User: I have an antibody Fv and want to learn what makes it a better binder. The target is a SAM domain-containing protein from Rotaria.
Target sequence: MVVSTSLNVVSRRPERFTPSDVAAFVRGIDPSFDSLASRFLQEEIDGKALLLLTTDTLMRHMGLKLGPSLKIVHHIEKLKKT
Starting heavy and light chains: VH: QVQLQQSGAELARPGASVKLSCKASGYDFDYSAIQWLKQRPGQGLEWIGAILPGLNATKFTQKFKDKATLTADKSSTTAYMQLSSLASEDSAVYYCARGLREYGLFAYWGQGTTLTVSS VL: QAVVTQESALTTSPGETVTLTCRSSTGAVTEENDVNWVQEKPDHLFTGLIGGTSKRIPGVPARFSGSLIGDKAALIITGAQTEDEAIYFCALELDDDTVFGGGTKLTVL

Here is the predicted structure of the unmutated complex.
């Protein structure tokens, strides 16, 4: 209700996101993505890597289902467009 | 074309609260963080904090974390900053600004809102 | 608490090259500080010039460039024009916060 978290994603360009920033970005996409965010952190995906992800990479390398993969890629593509 | 349009000048009394607005257009509001800054006469700029509307994520400097509250309304593409417990040192011009991908966080600026806290 | 320092004032002439600098109290300025340069004209008209240390924001005249020189960030105006008379601020990302310099008043005579 009150803005509850101080996150570096608001003070960094996407290309400079740390793995923690990327995890925060993923968690912010959908309330159900908490465990997915943890997977991104475990895979040490930083901002540069995030911007290179595709649906195929998410499904093939991280074992994500098609729905979550499409959702994440959609938000990545939006992030690339400013 | 104007990307960030700020609300008009405010006059407030000590102890009151004020809510300043920053209307965005011409870009994807949800995915570009809105930065907030303060400029007092004869002073430089102070970064207050920022909000990423798509995630409702915020960050503040230590100085402003108990003074400012940042919110955003995605349907109207408007960011808001509420300043509470106003004092004379809160009199300043307040700006919103936004980034542009690899071009940093301060590419485009609003026109500023003057806040006067007085008597 | 970090302090970002800029020249308080510089004077140049039309056609000359002028360099404005930006120094951090915490150490050398690097690419990790993600430097921005911003122009303020009367009356409170702010325009971004450079971001990501050296990337010219679209629409900004080519005479403006950004770089790192020694331990400082620099804004270089090659062939200054009278309309470049303004106040120029740098901003650095330091310890996950943004810190602005005090601004340099550039006079073009």
């Amino acid at each position: 209700m009150v803005v509850s978290t101080s996150l570096n994603v608001v003070s960094r360009r996407p290309e400079r996101f740390t793995p923690s920033d990327v995890a925060a970005f993923v968690r912010g996409i959908d309330p159900s993505f908490d465990s997915l965010a943890s997977r991104f952190l475990q895979e040490e995906i930083d901002g540069k890597a995030l911007l290179l992800l595709t649906t195929d990479t998410l499904m093939r390398h991280m074992g994500l289902k098609l729905g979550p993969s499409l959702k994440i890629v959609h938000h990545i593509e939006k992030l690339k467009k400013t | 074309q104007v990307q960030l349009q700020q609300s008009g000048a405010e006059l407030a009394r000590p102890g009151a609260s004020v809510k300043l607005s920053c209307k965005a257009s011409g870009y994807d509001f949800d995915y570009s963080a809105i930065q907030w800054l303060k400029q007092r006469p004869g002073q430089g700029l102070e970064w207050i904090g920022a909000i990423l509307p798509g995630l409702n994520a915020t960050k503040f400097t230590q100085k402003f974390k108990d003074k400012a509250t940042l919110t955003a309304d995605k349907s109207s593409t408007t960011a808001y900053m509420q300043l509470s417990s106003l004092a004379s040192e809160d009199s300043a011009v307040y700006y919103c600004a936004r980034g542009l991908r690899e071009y940093g966080l301060f590419a485009y600026w609003g026109q500023g809102t003057t806040l006067t806290v007085s008597s | 608490q970090a302090v970002v320092t800029q020249e308080s004032a510089l004077t140049t002439s039309p056609g000359e090259t002028v360099t404005l600098t930006c120094r951090s109290s915490t150490g050398a300025v690097t690419e990790e500080n993600d430097v921005n340069w911003v122009q303020e004209k009367p009356d409170h008209l702010f325009t971004g010039l450079i971001g990501g240390t050296s990337k010219r924001i679209p629409g900004v005249p080519a005479r403006f460039s950004g770089s790192l020189i020694g331990d400082k960030a620099a804004l270089i105006i090659t062939g200054a024009q009278t309309e470049d008379e303004a106040i120029y601020f740098c901003a650095l990302e330091l310890d996950d916060d943004t810190v602005f310099g005090g601004g340099t008043k550039l006079t073009v005579l």
Where does the antibody sit, and how are effects judged?

Advisor: In the model, it covers a mostly helical face of the target. Heavy CDR-H1 and CDR-H2 lie over V10, F25, G28, H75 and K78, with A57 and K59 near L7 and N8. CDR-H3 reaches E15, K80 and T82, while the light chain faces the arginines R12, R13 and R16. Antibody residues are numbered sequentially along each chain. Nothing here was measured at the bench: structures are modelled, and each effect is called from how a structure predictor rates the interface.

User: First trial: heavy D28W, A33T and T58F with light D34Q. D28 has a salt bridge with target K78, A33 rests against V10, T58 pairs backbone to backbone with L7, and light D34 has a salt bridge with R13. What is the expected binding outcome?

Advisor: Probably diminished binding, so the starting design stays the best. The model finds no placement it trusts for the new side chains, so contacts can't explain the drop. Two of the substitutions remove a negative charge facing a basic target residue, which may contribute, but the four can't be separated.

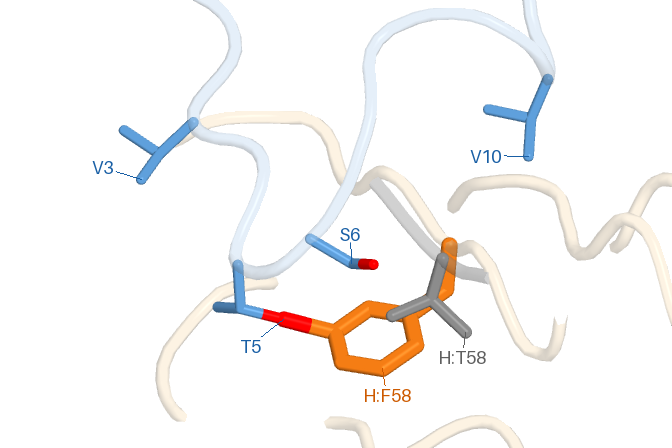
Close-up of heavy T58F near target V3, T5, S6 and V10, with the old side chain in gray, the new one in orange and the target in blue. Here and below, any dashes link polar atoms that lie close in one sampled model; the text counts only contacts that most of the models share.

User: I'm tempted to drop heavy R101W from the panel. R101, in CDR-H3, has a salt bridge with E15, a side-chain H-bond to the backbone of K80, and contacts with K80 and T82. Would that mean missing a better binder?

Advisor: No, drop it; predicted binding declines, and the best design so far keeps R101. The modelled position of W101 is too uncertain to read contacts from. Tryptophan has no positive charge to offer E15, which is a likely part of the loss.

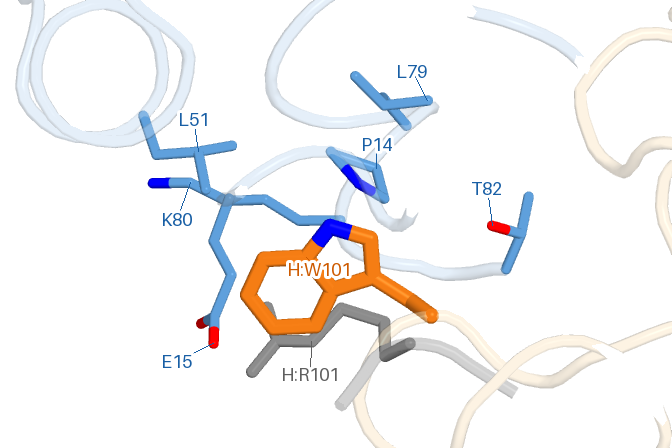
Close-up of heavy R101W with target P14, E15, L51, L79, K80 and T82.

User: Next, heavy L52Y, A57F, K59H and L100F together. L52 grazes V9 and V10, A57 sits against L7, K59 lies along S6 and V10 with an H-bond to N8, and L100 just reaches T82. In your view, is this variant a gain or a loss for binding?

Advisor: Seemingly a loss, by the prediction, so none of the four is carried forward. Again the model commits to no reliable placement. Crowding is one possible reason, since three of the new residues are larger aromatics, but no single substitution can be blamed.

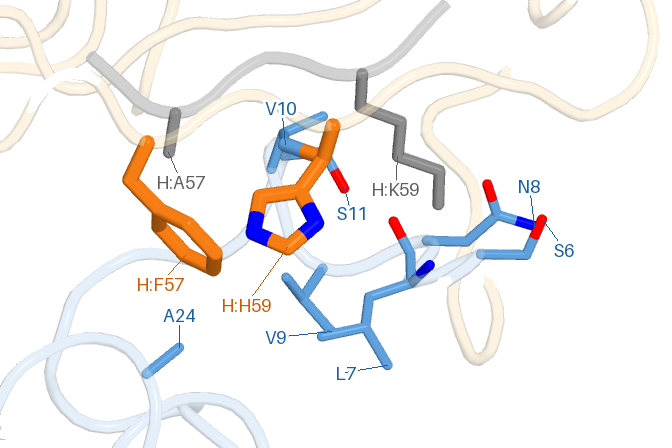
Close-up of heavy K59H and A57F with target S6, L7, N8, V9, V10, S11 and A24.

User: Heavy L52I, N56L, A57F and E102D: keep or toss, binding-wise? L52 and A57 are as before, N56 has no steady contact, and E102 places a negative charge close to target E15.

Advisor: Toss; binding is predicted to worsen, and the best design so far is unchanged. There is no dependable pose to compare. A57F was also in the previous losing group, which raises doubt about a large ring beside L7 without proving the point. E102D keeps the negative charge, so it offers no obvious relief near E15.

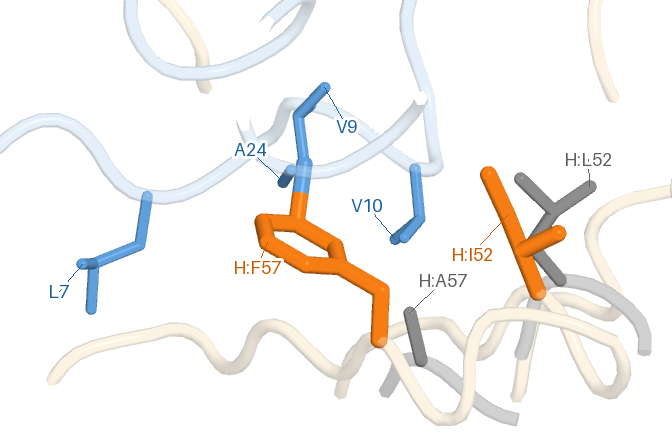
Close-up of heavy A57F and L52I with target L7, V9, V10 and A24.

User: Categorise heavy G104Y: affinity-enhancing, affinity-reducing or affinity-neutral. G104 is in CDR-H3 and only brushes R13.

Advisor: Affinity-neutral, as predicted, so G104 stays. Y104 finds no lasting contact of its own. Elsewhere the changes run both ways: D30 takes over the salt bridge with K78 from D28, and L52 now meets V10, while A33 and Q35 lose their contacts there. That trade may be why the result is level.

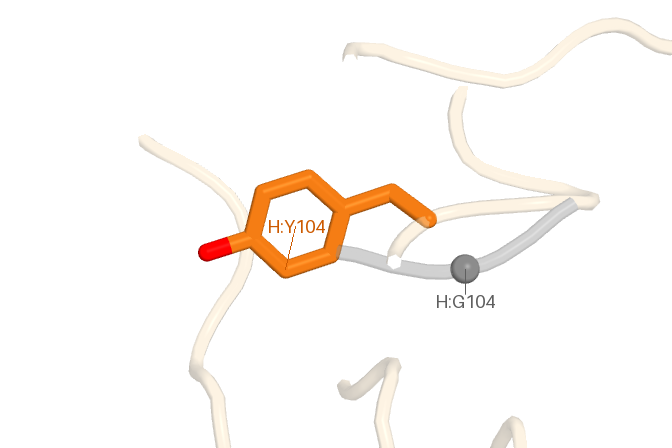
Close-up of heavy G104Y, with the old binder laid onto the new pose; no target residue is close enough to be drawn.

User: Now heavy I34M, L55F, T58V and E102R. I34 has no steady contact, L55 sits against F25 and G28, T58 shares its backbone pairing with L7, and E102 is the acid near E15. What is the expected binding outcome?

Advisor: Probably unchanged binding, so the set is not adopted. R102 now forms a salt bridge with E15, as opposite charges would favor, and F55 keeps F25 and G28. Against that, V58 loses the pairing with L7, Q35 loses its H-bond to V10, and W47 and A50 lose contacts. Gains and losses may offset, though the group hides each one's share.

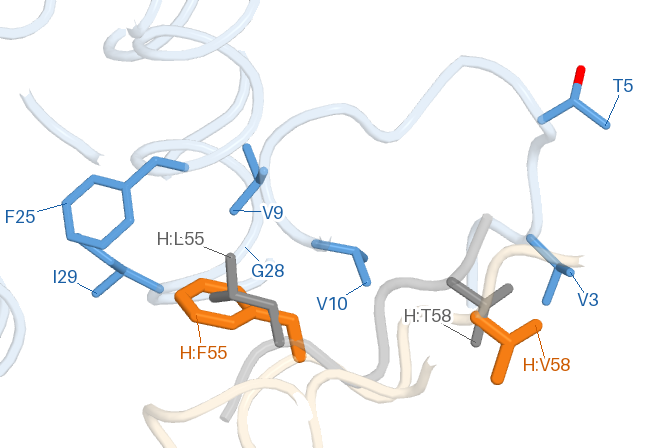
Close-up of heavy L55F and T58V with target V3, T5, V9, V10, F25, G28 and I29.

User: I'm tempted to drop heavy L55F on its own, back in the best design so far, where L55 touches F25 and G28. Would that mean missing a better binder?

Advisor: No, it is predicted to bind about the same, and L55 remains. F55 holds F25 and G28 and adds I29. The pocket seems to accept a larger hydrophobic side chain here, but the extra contact brings no predicted benefit.

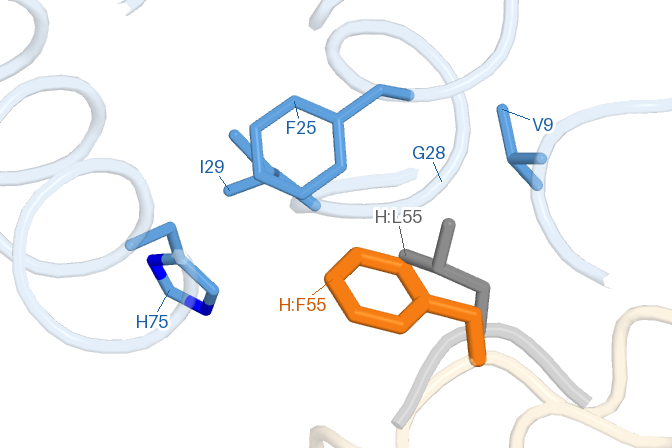
Close-up of heavy L55F with target V9, F25, G28, I29 and H75.

User: Light E32Q, in CDR-L1, comes next. E32 has a salt bridge with R16, and its backbone H-bonds to the same residue. Is the variant a gain or a loss?

Advisor: Seemingly neither; the prediction is a wash, and E32 stays. Q32 has no charge, so the salt bridge goes, but the backbone H-bond to R16 persists. This one charge probably adds little by itself.

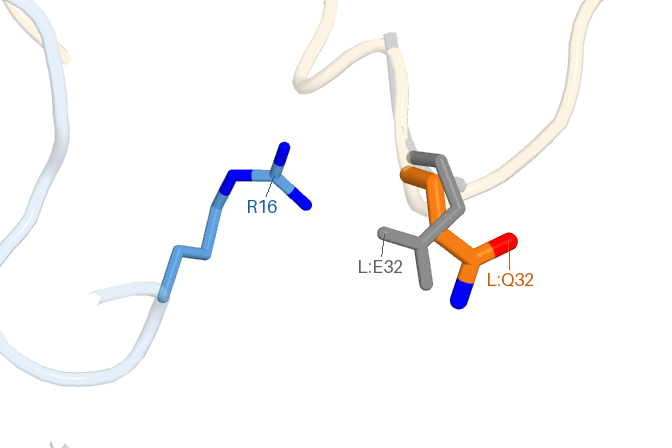
Close-up of light E32Q with target R16.

User: Light T98W: keep or toss? T98 is in CDR-L3 and has no steady contact with the target.

Advisor: Keep; binding is predicted to improve by a large margin, and W98 enters the best design so far. Its side chain H-bonds to the backbone of S11. Nearby, heavy E102 gains a backbone H-bond to R13 and L105 reaches R12, although light D96 loses its H-bond to N8. The likely reason is size: tryptophan can reach a surface that threonine left untouched.

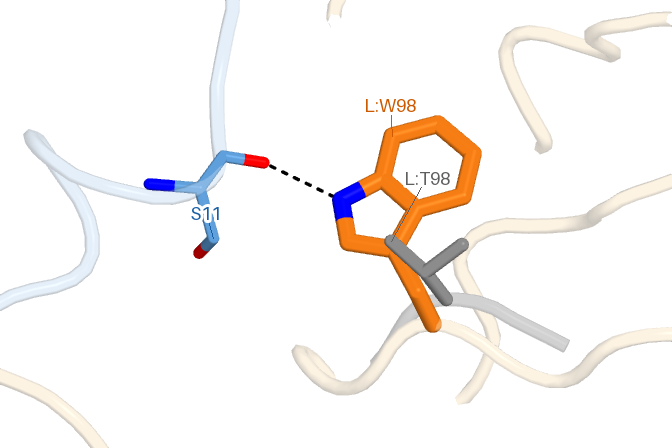
Close-up of light T98W with target S11.

User: Categorise this group: heavy Y31G, A50I and L55F with light D34Y. Y31 H-bonds to H75 and lies against H75 and K78, A50 meets V10, L55 covers F25 and G28, and light D34 has its salt bridge with R13 and touches R16.

Advisor: Affinity-reducing, by prediction, so the W98 design stands. The whole binder shifts on the target. G31 has no side chain to cover H75, leaving only a backbone H-bond to R12. I50 still meets V10, F55 moves toward H75, K78 and L79, and Y34 H-bonds to R16 but gives up the salt bridge. Losing the tyrosine and the acid may both matter; the group can't say which counts more.

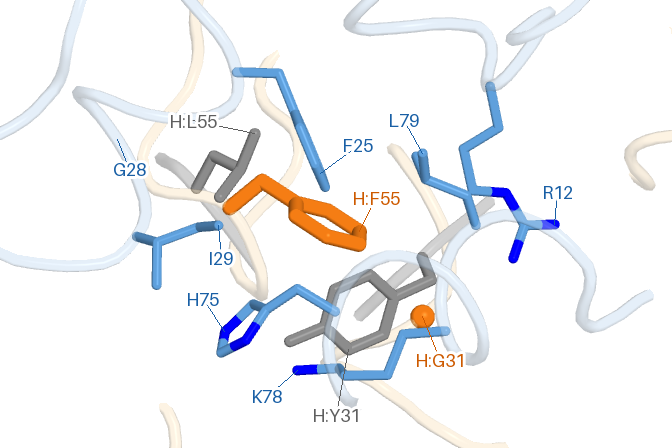
Close-up of heavy L55F and Y31G with target R12, F25, G28, I29, H75, K78 and L79.

User: What is the expected binding outcome of heavy L55I? L55 still sits against F25 and G28.

Advisor: Probably improved binding, a plain gain, so I55 is carried forward. I55 touches F25, G28 and I29, Y31 reaches L79, L52 meets F25 and K59 regains V10. Isoleucine suits this greasy patch, but F55 also touched I29 without a predicted gain, so that contact alone doesn't explain the result.

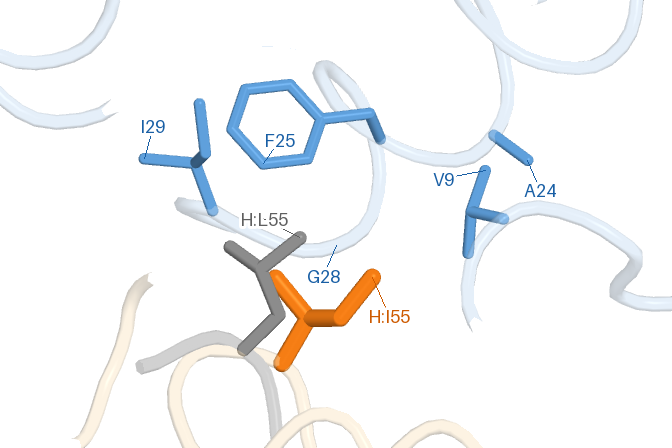
Close-up of heavy L55I with target V9, A24, F25, G28 and I29.

User: I'm tempted to drop the group of heavy I55F, A57G, L100V and L105A. I55 covers F25, G28 and I29, A57 sits against L7, L100 skims T82, and L105 lies over S11, R12 and R13. Would I miss a better binder?

Advisor: No, drop it; predicted binding falls a long way, and I55 stays. F55 keeps its three neighbors and V100 still skims T82. But G57 loses L7, and A105 has no steady contact left. The shortened side chain at 105 is a plausible contributor, though the group doesn't isolate it.

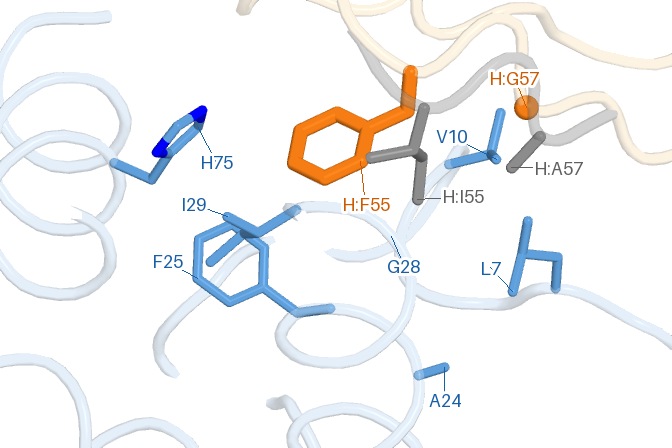
Close-up of heavy I55F and A57G with target L7, V10, A24, F25, G28, I29 and H75.

User: Heavy Q35Y, in CDR-H1: gain or loss? The Q35 side chain H-bonds to the backbone of V10.

Advisor: Seemingly a loss, and a large one by the prediction, so Q35 stays. Y35 keeps that H-bond, yet A33 loses V10, L52 loses F25 and A57 loses L7. K59 gains an H-bond to S11, which doesn't make up for it. The bulkier tyrosine probably disturbs its neighbors.

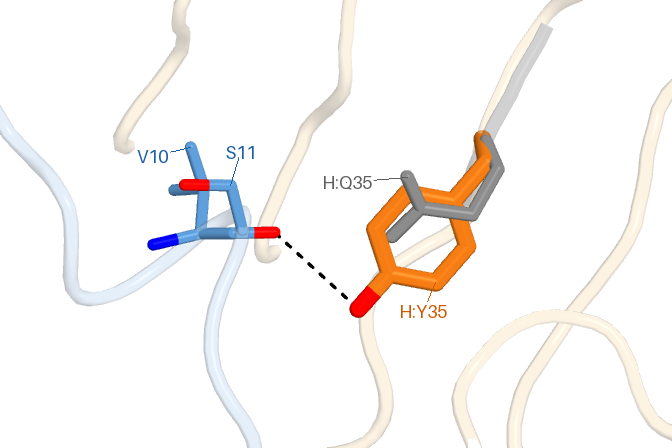
Close-up of heavy Q35Y with target V10 and S11.

User: Light G52N, in CDR-L2: keep or toss? G52 comes only just within reach of R13.

Advisor: Toss; binding is predicted to worsen, and G52 remains. N52 does H-bond to R13 and lie against it. Meanwhile heavy E102 loses its backbone H-bond to R13, and light E93 loses a salt bridge with R16. The new polar contact seems not to repay what is lost around it.

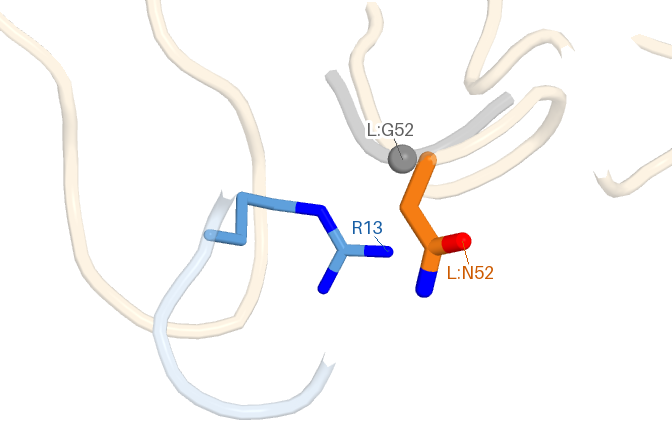
Close-up of light G52N with target R13.

User: Categorise heavy L52P. In the best design so far, L52 sits against F25.

Advisor: Affinity-reducing, and strongly so in the prediction; L52 stays. P52 touches V10 instead of F25, and I55 loses G28 and I29. D30 gains a salt bridge with K78, but that doesn't rescue the design. Proline is smaller and more rigid than leucine, and may fit this hydrophobic stretch poorly.

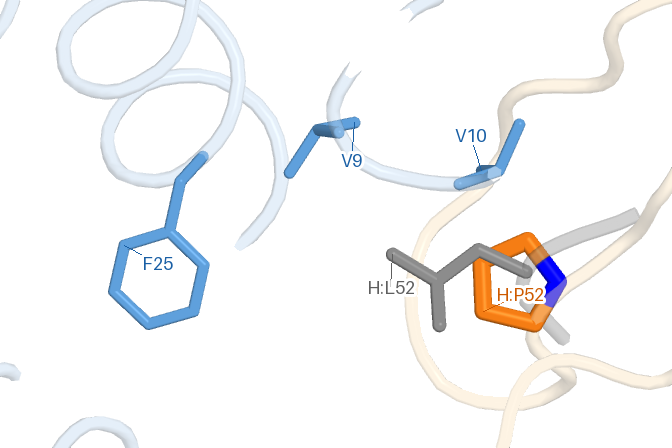
Close-up of heavy L52P with target V9, V10 and F25.

User: And heavy L52V, starting from the same leucine against F25? What is the expected outcome?

Advisor: Probably much diminished binding, so L52 is retained. V52 also turns to V10 and leaves F25. I55 loses I29, and R101 loses its H-bond to the backbone of K80. Valine is just as greasy but shorter, so side-chain size probably matters here.

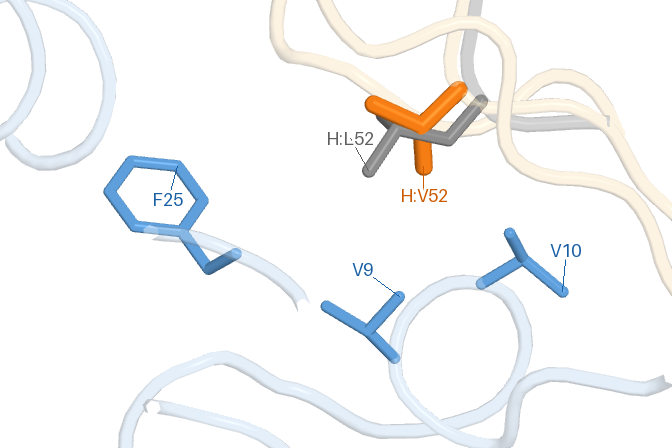
Close-up of heavy L52V with target V9, V10 and F25.

User: I'm tempted to drop heavy R101Q and E102R with light E93L and D95N. R101 has its salt bridge with E15 and contacts with K80 and T82. E102 is an acid near E15 whose backbone H-bonds to R13 and E15. Light E93 has a salt bridge with R16, and D95 has no steady contact. Would I miss a better binder?

Advisor: Yes, keep it; it is predicted to bind better, and all four are carried forward. Q101 lies against P14 and T82 and pairs with T82 backbone to backbone. R102 only skims R13 and K80, L93 makes slight contact with S11 and R12, and N95 still touches nothing steadily. Y31 gains I29. Two salt bridges are gone, so charge pairing doesn't explain the gain; removing the acid beside E15 may help, but no substitution can be credited alone.

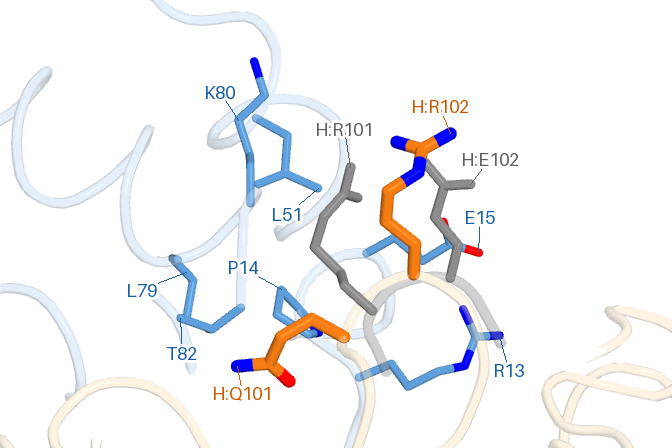
Close-up of heavy R101Q and E102R with target R13, P14, E15, L51, L79, K80 and T82.

User: Which design finishes best, and what does it look like?

Advisor: This last one does, and it is predicted to bind far better than the start. It carries heavy L55I, R101Q and E102R with light E93L, D95N and T98W.
Final heavy and light chains: VH: QVQLQQSGAELARPGASVKLSCKASGYDFDYSAIQWLKQRPGQGLEWIGAILPGINATKFTQKFKDKATLTADKSSTTAYMQLSSLASEDSAVYYCARGLQRYGLFAYWGQGTTLTVSS VL: QAVVTQESALTTSPGETVTLTCRSSTGAVTEENDVNWVQEKPDHLFTGLIGGTSKRIPGVPARFSGSLIGDKAALIITGAQTEDEAIYFCALLLNDDWVFGGGTKLTVL

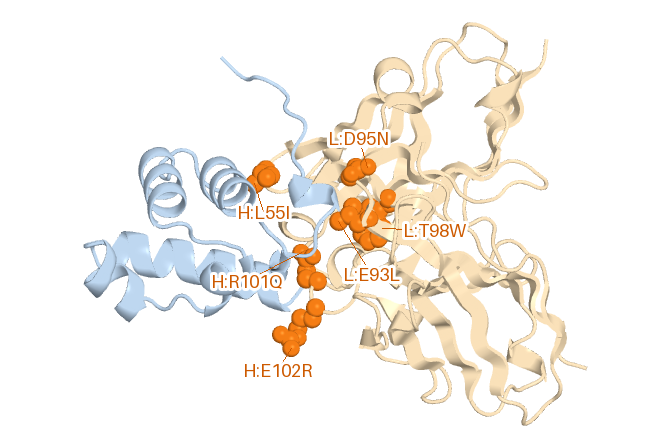
The whole final complex, with the target in pale blue, the binder in pale orange and the side chains that differ from the start as orange spheres.

User: So what does this target want from a binder?

Advisor: The predictions favor a hydrophobic center with polar and charged contacts around it. At heavy 55, over F25, G28 and I29, isoleucine does best; phenylalanine alone is merely neutral. Heavy 52 should stay leucine: proline and valine each cost a lot, and tyrosine and isoleucine appeared only in losing groups.

Around V10, small A33 and A50 and the side-chain H-bond of Q35 are worth keeping. Avoid tyrosine at 35, which fails even with that H-bond intact. A57 beside L7 and L105 over S11, R12 and R13 also look best left alone, though their replacements were tested only in groups.

Toward H75 and K78, keep an aromatic with H-bonding ability at Y31 and an acid at D28, again on grouped evidence. At heavy 101, tryptophan loses, while glutamine is tolerated within a winning group.

On the light chain, a large aromatic at 98 that reaches S11 is the clearest single gain. Acids at D34 and D96 suit R13 and R12, but not every charge is essential: E32Q is neutral, and E93L belongs to the best design. Avoid asparagine at light 52, where a new contact with R13 comes with losses nearby. Whether any of these designs really binds remains unknown.